# Mutating a nanobody against a Hymenobacter thioredoxin domain-containing protein

Target, a thioredoxin domain-containing protein from Hymenobacter: MKIIDTNDEGLRTLIHDYPRVLAKFTSSNCPICELLAPPFERFALDTTYQTTAFLRLDASENPVARKMMDTKVAPFFVSYCRGQLVECDTLRTEEEVLQMLRQLQGCTDTAAVPV

Starting nanobody binder, numbered sequentially along its chain: QVQLQESGGGLVAAGGSLRLSCAASGNTSNMLDRGWYRQAPGKERELVASIEILGYTRYADSVKGRFTISRDNAKNTVYLAMASLKPEDTAVYYCAARVLRPRDEIEEGNPSVYYWGQGTQVTVSS

Computed backbone of the complex, before any changes:
């Protein structure tokens, strides 16, 4: 699936439009964002993840995304399963992104009653 | 690691209002969402409202338009403003926090854990 460049408003709607969403928040002057751009694009086109929407947001232009990062730096990744936040963190390697993707593919509805 | 303290429950007449508070303490840096659940006698615990770190909120259909969840990040506190209360809202209300596990402890399909408050009773008289 092609990467979707979006914004705060788009993020709010897109997390409900797809079964799984992985969003990457970027910034200017971010060498790791550039390092991870090719593997992020490769994962988006991989049929293993065909039901996952891959989103990209520029945190400098998106106050909600910026606030979610708090004190953390780009690239900041956020995953949603059926509209529910699964995890988020700054990731620095392709292997870390893959780990987050694997958790997302195995996701269960986090809104289910926890006991 | 996370401790939750509810307050603000009590007895109120139908049509009245209450505001519940839940202060979080301990290691609060990895909270993904916080919320309120309730359990009436003989019923399963159910979600009432939640708010996640992006500020997105969720509500049970039965409370939409009457209840509002909010937070004060400086105080590590979430609130549930309850208006137009009905006898069927009578329940024990529990605060919950869902906290991200450390990356090296995440198992497939379970990246987070829930912490719960002890609950606060809300009773709505007719």
């Amino acid at each position: 699936m092609k990467i979707i460049d979006t914004n705060d408003e788009g993020l709010r709607t897109l997390i409900h439009d797809y079964p799984r969403v992985l969003a990457k928040f970027t910034s200017s002057n971010c060498p790791i964002c550039e390092l991870l751009a090719p593997p992020f694009e490769r994962f988006a086109l991989d049929t293993t993840y065909q039901t996952t929407a891959f989103l990209r947001l520029d945190a400098s232009e998106n106050p909600v995304a910026r606030k979610m990062m708090d004190t953390k730096v780009a690239p900041f990744f956020v995953s949603y399963c059926r509209g529910q936040l699964v995890e988020c963190d700054t990731l620095r390697t392709e292997e870390e992104v893959l780990q987050m993707l694997r958790q997302l593919q195995g996701c269960t509805d986090t809104a289910a009653v926890p006991v | 690691q996370v401790q939750l303290q509810e307050s603000g429950g009590g007895l109120v007449a139908a049509g009245g209002s209450l505001r519940l508070s839940c202060a979080a303490s301990g290691n609060t840096s990895n909270m993904l969402d916080r919320g309120w659940y309730r359990q009436a006698p003989g019923k399963e615990r159910e979600l009432v409202a939640s708010i996640e770190i992006l500020g997105y909120t969720r509500y049970a259909d039965s409370v939409k338009g009457r209840f509002t969840i909010s937070r004060d990040n400086a105080k590590n506190t979430v609130y549930l403003a309850m208006a137009s209360l009905k006898p069927e809202d009578t329940a024990v209300y529990y605060c919950a926090a869902r906290v991200l596990r450390p990356r090296d402890e995440i198992e497939e399909g379970n990246p987070s854990v829930y912490y719960w408050g002890q609950g606060t009773q809300v009773t709505v008289s007719s």

All structures and binding effects described here are computed predictions, not measurements.

## Trial 1

Does the binder's Arg98Tyr + Pro111Leu variant bind more tightly than the starting design? No, predicted binding is far weaker. In CDR3, Arg98 hydrogen-bonds to the backbone of target Leu85, while Pro111 grazes target Val86 and Gln103. The variant has no reliable pose, so a lost hydrogen bond is only a possible cause.

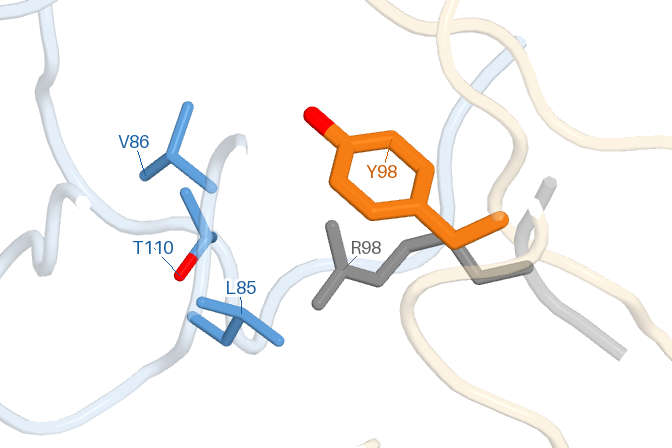
Arg98Tyr near target Leu85 and Val86, with the old side chain gray, the new one orange and target residues blue. These views use one predicted model apiece and draw its polar contacts as dashes; only those that persist from model to model count as bonds in the text.

## Trial 2

How does Tyr56Pro + Arg103Gly compare with the running best, still the starting design? Its predicted affinity falls far short. Binder Tyr56 lies against target Arg12, Ile15 and Tyr80 and hydrogen-bonds to the Arg12 backbone, while binder Arg103 forms a salt bridge with target Asp89. Removing both ring and charge may explain why no convincing complex emerges.

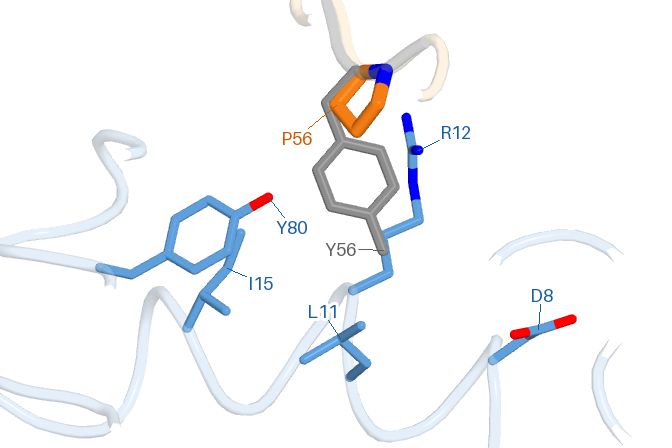
Tyr56Pro laid onto the earlier pose, beside target Arg12, Ile15 and Tyr80.

## Trial 3

Is Ile53Val + Glu108Asn bad news for binding? No, predicted binding rises, and this becomes the running best. The smaller Val53 keeps touching target Leu85 but leaves Met68, and position 108 gives up its faint contact with target Gln103. Binder Leu54 also leaves target Val64. These losses do not explain the gain.

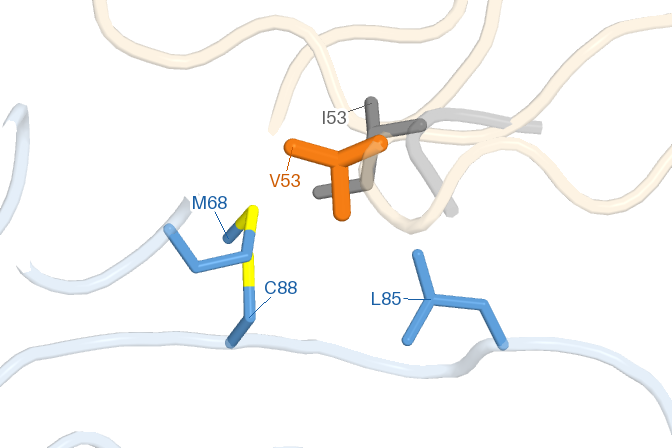
Ile53Val beside target Met68, Leu85 and Cys88.

## Trial 4

Does Ser29Asp + Leu32Gln bind more tightly than the running best? No, modelled binding is much weaker, and the pose is uncertain. In CDR1, Ser29 only brushes target Lys72, whereas Leu32 rests on target Leu85 and Glu87. Polar glutamine may cover the target's leucine poorly, though the added charge could also matter.

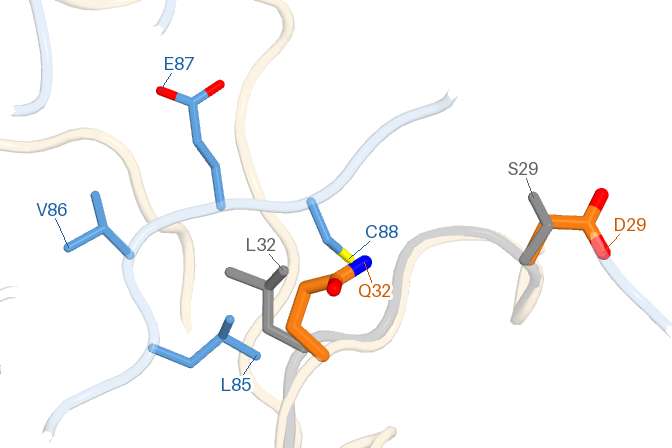
Ser29Asp + Leu32Gln laid onto the earlier pose, with target Leu85 through Cys88.

## Trial 5

Where does Glu52Arg + Val53Ile stand against the running best? It falls far behind in predicted affinity. Binder Glu52 hydrogen-bonds to target Tyr80 and, like Val53, touches target Leu85. The variant sits differently, with Arg52 pairing with target Glu87 and Asp89 and Ile53 skimming target Gln103. The new salt bridges apparently cannot make up for the original arrangement.

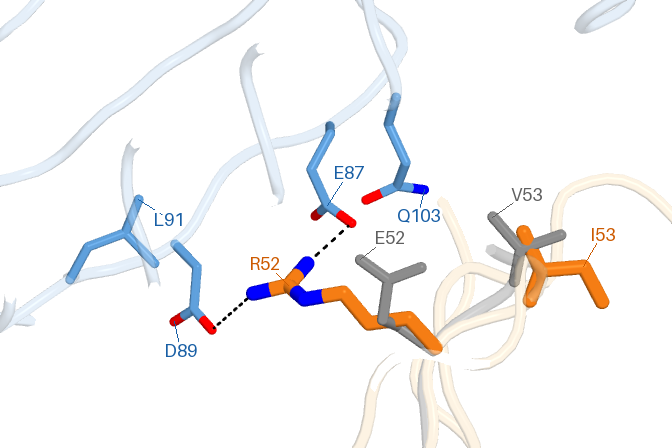
Glu52Arg + Val53Ile near target Glu87, Asp89 and Gln103, with the old binder laid onto the new pose.

## Trial 6

Does Ser29Asn + Leu100Ile + Glu107Arg hurt binding? Yes, predicted binding suffers badly. Binder Ser29 and Glu107 scarcely reach target Lys72 and Gln103, respectively, but binder Leu100 leans on target Glu87. Isoleucine branches closer to the backbone and may fit less well, although without a dependable pose no single mutation can be blamed.

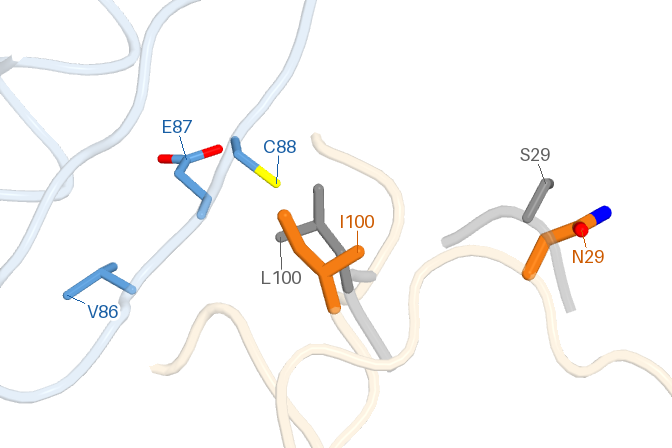
Ser29Asn + Leu100Ile, with target Val86, Glu87 and Cys88.

## Trial 7

Is Leu54Met + Arg98Ile a tighter binder than the running best? No, it is predicted to be far weaker and has no settled placement. Binder Leu54 nestles among target Phe25, Met68 and Tyr80. Methionine preserves that hydrophobic character, but the Ile98 side chain cannot hydrogen-bond to the target's Leu85 backbone, a plausible cost.

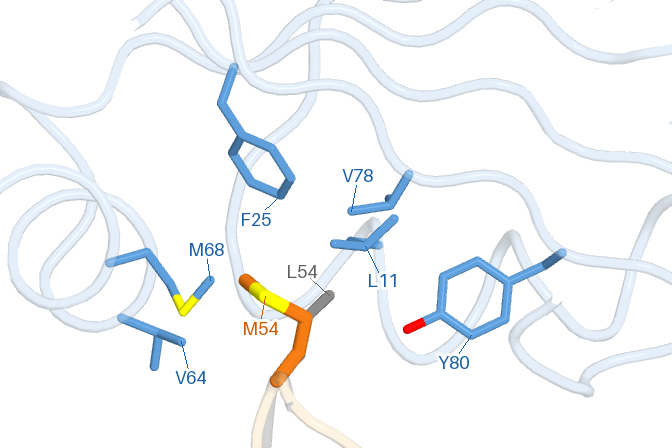
Leu54Met laid onto the earlier pose, among target Phe25, Met68 and Tyr80.

## Trial 8

How does Glu52Gly + Arg98Ser + Pro111Tyr compare with the running best? Its computed affinity is far lower, with no trustworthy pose. The mutations remove the side chains that hydrogen-bond to target Tyr80 and Leu85, and add bulk where proline only grazes target Val86 and Gln103. Both lost anchoring and crowding could contribute.

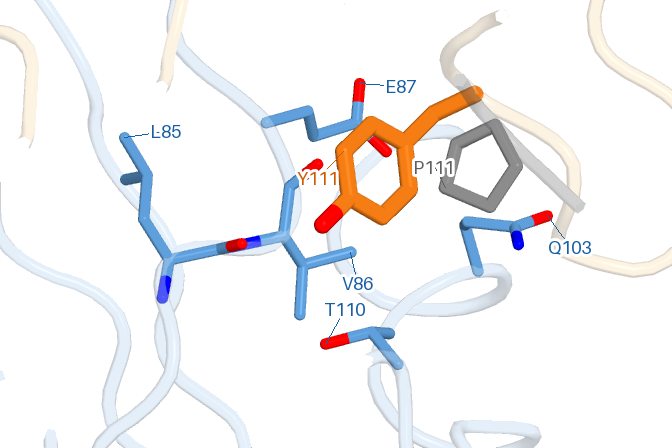
Pro111Tyr laid onto the earlier pose, near target Val86, Glu87 and Gln103.

## Trial 9

Is Tyr56Asn + Pro111Val bad news for binding? Yes, predicted binding drops sharply, and the binder cannot be placed reliably. Its Pro111 makes little contact, but its Tyr56 spans target Leu11, Arg12, Ile15 and Tyr80. Asparagine is probably too small and polar to cover this largely hydrophobic patch.

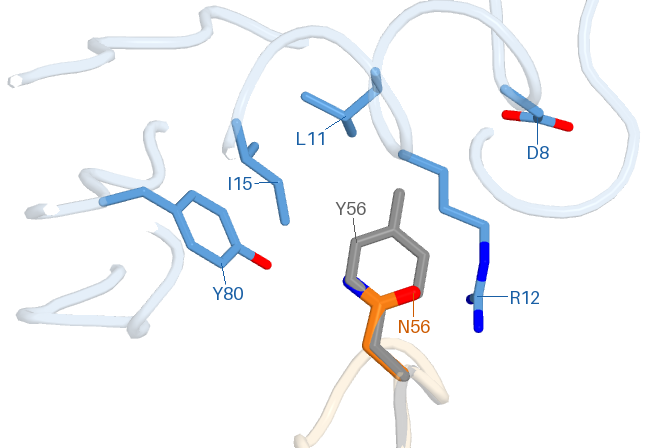
Tyr56Asn laid onto the earlier pose, beside target Leu11, Arg12, Ile15 and Tyr80.

## Trial 10

Does Leu54Val + Arg58Lys + Arg103Ile tighten binding over the running best? No, expected binding is much weaker, and the pose is unresolved. Valine shortens the reach toward target Phe25, Met68 and Tyr80, and lysine replaces a hydrogen-bond partner of target Gln84. Isoleucine cannot keep arginine's salt bridges with target Glu87 and Asp89. Any of these could matter.

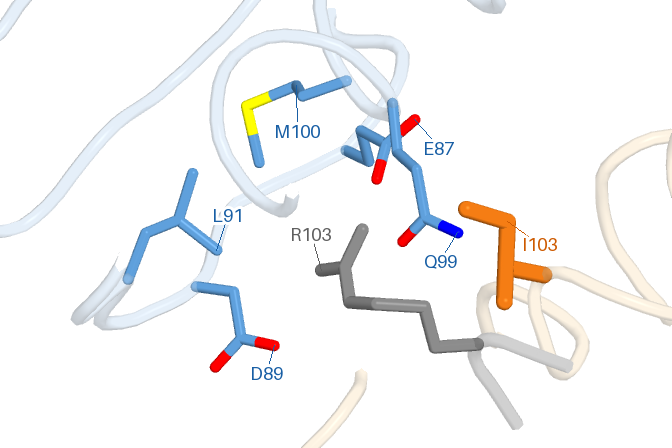
Arg103Ile laid onto the earlier pose, near target Glu87 and Asp89.

## Trial 11

How does Tyr56Phe + Glu107Arg + Asn108Leu fare against the running best? It is predicted to outperform it and takes its place. Phe56 covers the same target patch without the hydrogen bond to Arg12, suggesting that the hydroxyl is dispensable. The backbone of Arg107 hydrogen-bonds to target Gln103, and Leu108 settles against target Arg102 and Gln103, where asparagine has no lasting contact.

Binder Leu32 and Val53 also reach target Cys88, and Leu100 reaches target Asp89, while Ile106 eases off target Gln103. The extra packing may help, but no mutation earns the credit alone.

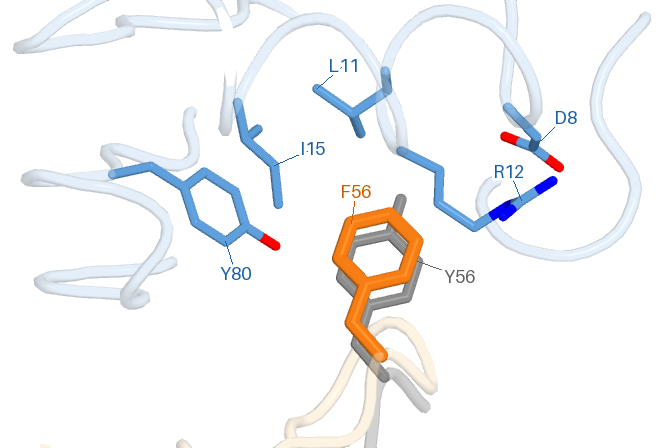
Tyr56Phe beside target Leu11, Arg12, Ile15 and Tyr80.

## Trial 12

Does Leu100Ala + Leu108Asp harm binding? Yes, predicted binding suffers greatly. Ala100 no longer holds on to target Glu87 and Asp89, nor Asp108 to target Arg102 and Gln103. Binder Arg107 loses its backbone hydrogen bond too. The leucines seem to supply useful nonpolar bulk, even against polar neighbours.

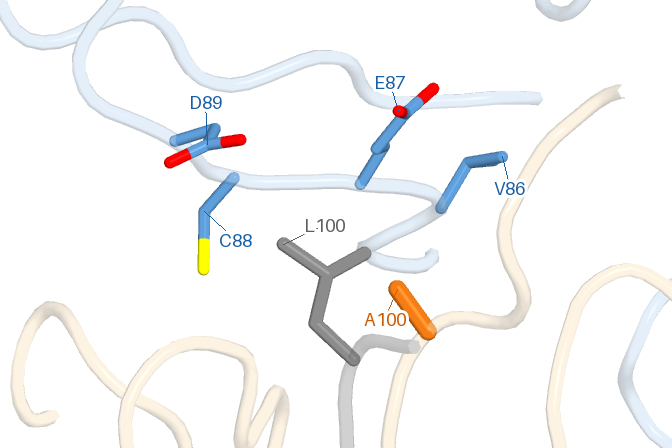
Leu100Ala beside target Val86 through Asp89.

## Trial 13

Does Leu32Gly + Phe56Ile + Arg98Tyr bind more tightly than the running best? No, modelled binding is far weaker, with no credible pose. Glycine removes the side chain lying on target Leu85, Glu87 and Cys88, isoleucine replaces the ring beside target Ile15, and tyrosine replaces the arginine bonded to target Leu85. Several supports probably weaken together.

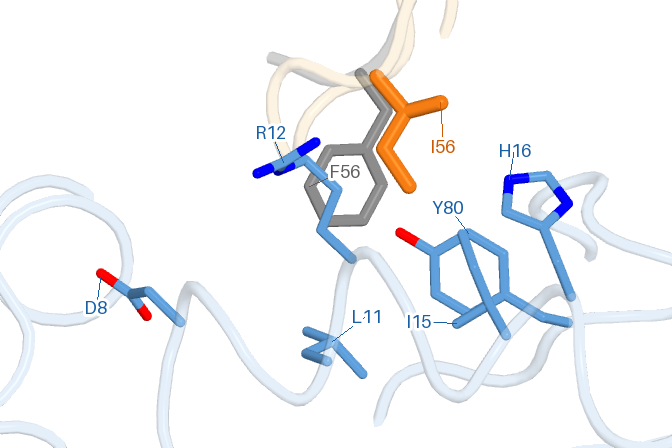
Phe56Ile laid onto the earlier pose, near target Leu11, Arg12, Ile15 and Tyr80.

## Trial 14

How does Arg34Met + Glu52Asp + Ile106Arg compare with the running best? It comes out ahead in predicted affinity and is carried forward. Where Ile106 hardly reaches the target, Arg106 forms salt bridges with target Glu87 and Asp89. Binder Arg103 gains a salt bridge with target Glu96 and a hydrogen bond to the backbone of target Thr90.

The shorter Asp52 keeps the hydrogen bond to target Tyr80, and position 34 makes no stable contact either way. Better charge pairing plausibly outweighs the packing lost around target Cys88, though Ile106Arg is not tested alone.

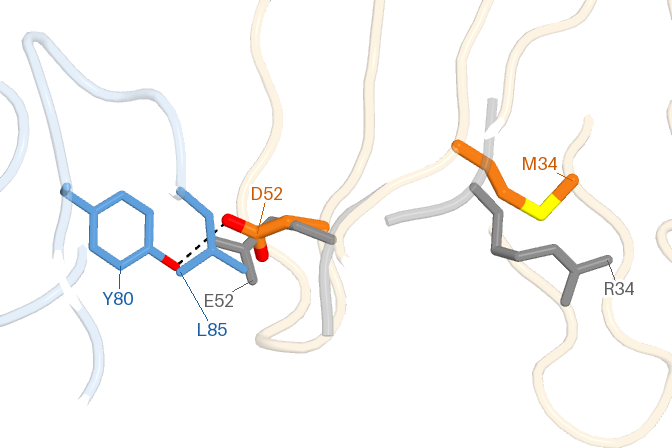
Arg34Met + Glu52Asp, with target Tyr80 and Leu85.

## Trial 15

Is Leu54Phe + Phe56Tyr + Leu108Glu bad news for binding? Yes, predicted binding declines. Phe54 keeps target Met68 but trades Val64 for Val78 and Leu85, while Tyr56 retains its patch and adds target Met68. Glu108 merely brushes target Gln103, so losing leucine's packing there may contribute.

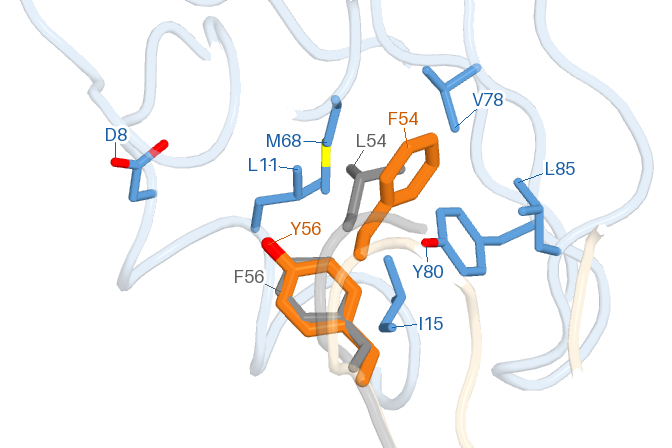
Leu54Phe + Phe56Tyr among target Ile15, Met68, Val78, Tyr80 and Leu85.

## Trial 16

Is Phe56Val + Arg58Gln + Arg98Tyr tighter than the running best? No, computed binding is much weaker, and no clear pose emerges. Binder Arg58 rests on target Gly83 and Gln84, and Arg98 engages target Gln84 and Leu85. Replacing both while shrinking the side chain facing target Ile15 probably loosens adjoining parts of the interface.

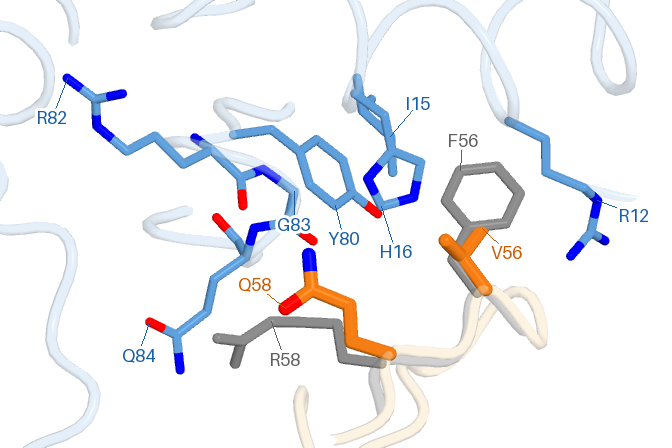
Phe56Val + Arg58Gln laid onto the earlier pose, near target Ile15, Tyr80, Gly83 and Gln84.

## Trial 17

Where does Phe56Tyr + Arg107Asp + Pro111Arg stand against the running best? Its predicted affinity falls far short. Tyr56 hydrogen-bonds to the backbone of target Asp8 and Arg111 pairs with target Glu87, but Asp107 lets go of target Gln103. Binder Arg106 loses its bridge to target Glu87, and Arg103 its bonds to target Thr90 and Glu96. The new arginine may compete with the existing network.

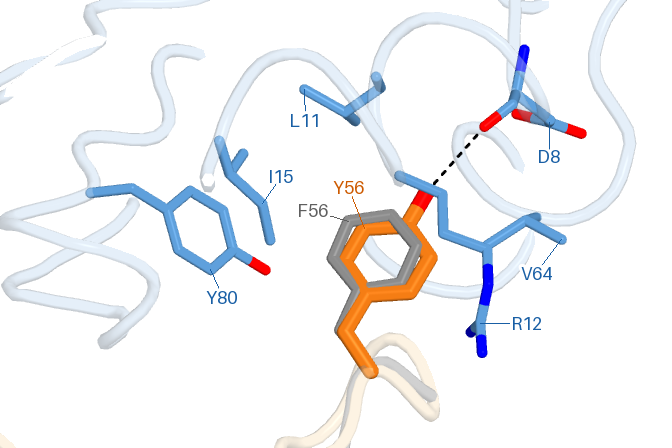
Phe56Tyr beside target Asp8, Leu11, Arg12, Ile15 and Tyr80.

## Trial 18

Does Leu32Gln + Leu54Phe + Tyr114Lys hurt binding? Yes, predicted binding suffers heavily. Gln32 hydrogen-bonds to the backbone of target Val86, Phe54 shifts from target Val64 toward Leu85 and Cys88, and Lys114 loses tyrosine's contact with target Pro114. Binder Leu47 gains contact with target Ala111, but Arg103 and Arg106 lose bonds to target Thr90 and Asp89, respectively. The gains apparently fail to offset the losses.

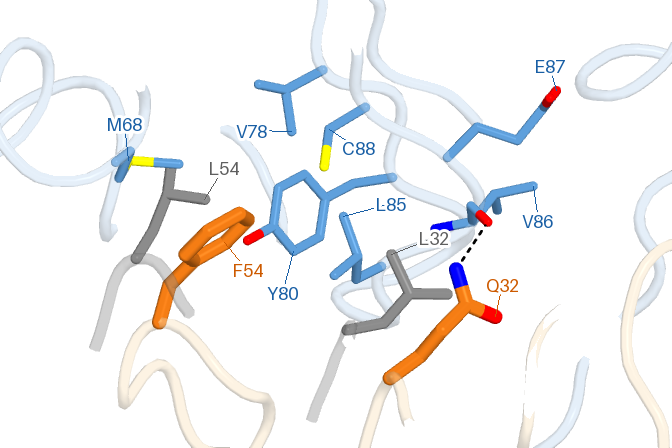
Leu32Gln + Leu54Phe near target Met68, Leu85, Val86 and Cys88.

## The best design and what the target wants

The best design combines the mutations of trials 3, 11 and 14, giving Arg34Met + Glu52Asp + Ile53Val + Tyr56Phe + Ile106Arg + Glu107Arg + Glu108Leu. It is predicted to bind far better than the start, with a confidently modelled interface.

Final sequence: QVQLQESGGGLVAAGGSLRLSCAASGNTSNMLDMGWYRQAPGKERELVASIDVLGFTRYADSVKGRFTISRDNAKNTVYLAMASLKPEDTAVYYCAARVLRPRDERRLGNPSVYYWGQGTQVTVSS

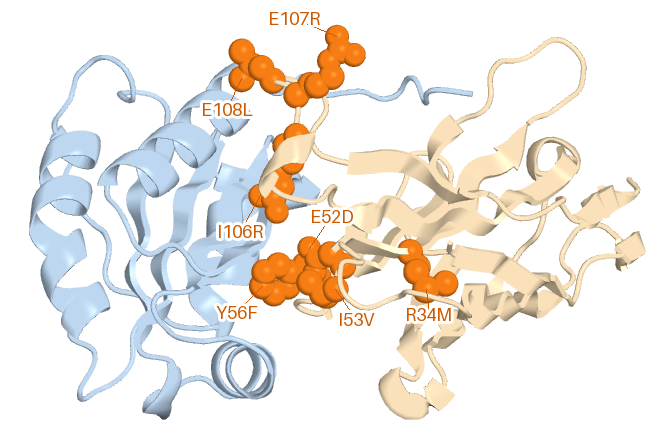
The final complex, with the target pale blue, the binder pale orange and side chains that differ from the start as orange spheres.

Because every trial combines mutations, preferences at single positions remain inferences. In CDR1 and CDR2, the predictions favor hydrophobic cover: leucine at 32 on target Leu85, leucine at 54 on target Val64 and Met68, and an aromatic ring at 56 against target Leu11, Arg12, Ile15 and Tyr80. Beside these, they favor an acid at 52 to hydrogen-bond with target Tyr80, and arginine at 58 along target Gln84.

In CDR3, they favor arginine at 98 for the target's Leu85 backbone, and at 103 and 106 for its acidic Glu87, Asp89 and Glu96. Binder Leu100 supports this by resting on target Glu87, Leu108 and the backbone at 107 hold target Gln103, and Tyr114 covers target Pro114.

The predictions argue against removing the ring at binder position 56, replacing Arg98 or Arg103, reversing the charge at 52, returning acids to 107 or 108, and making the contacting leucines small or polar. They also disfavor new salt bridges that come at the expense of established contacts.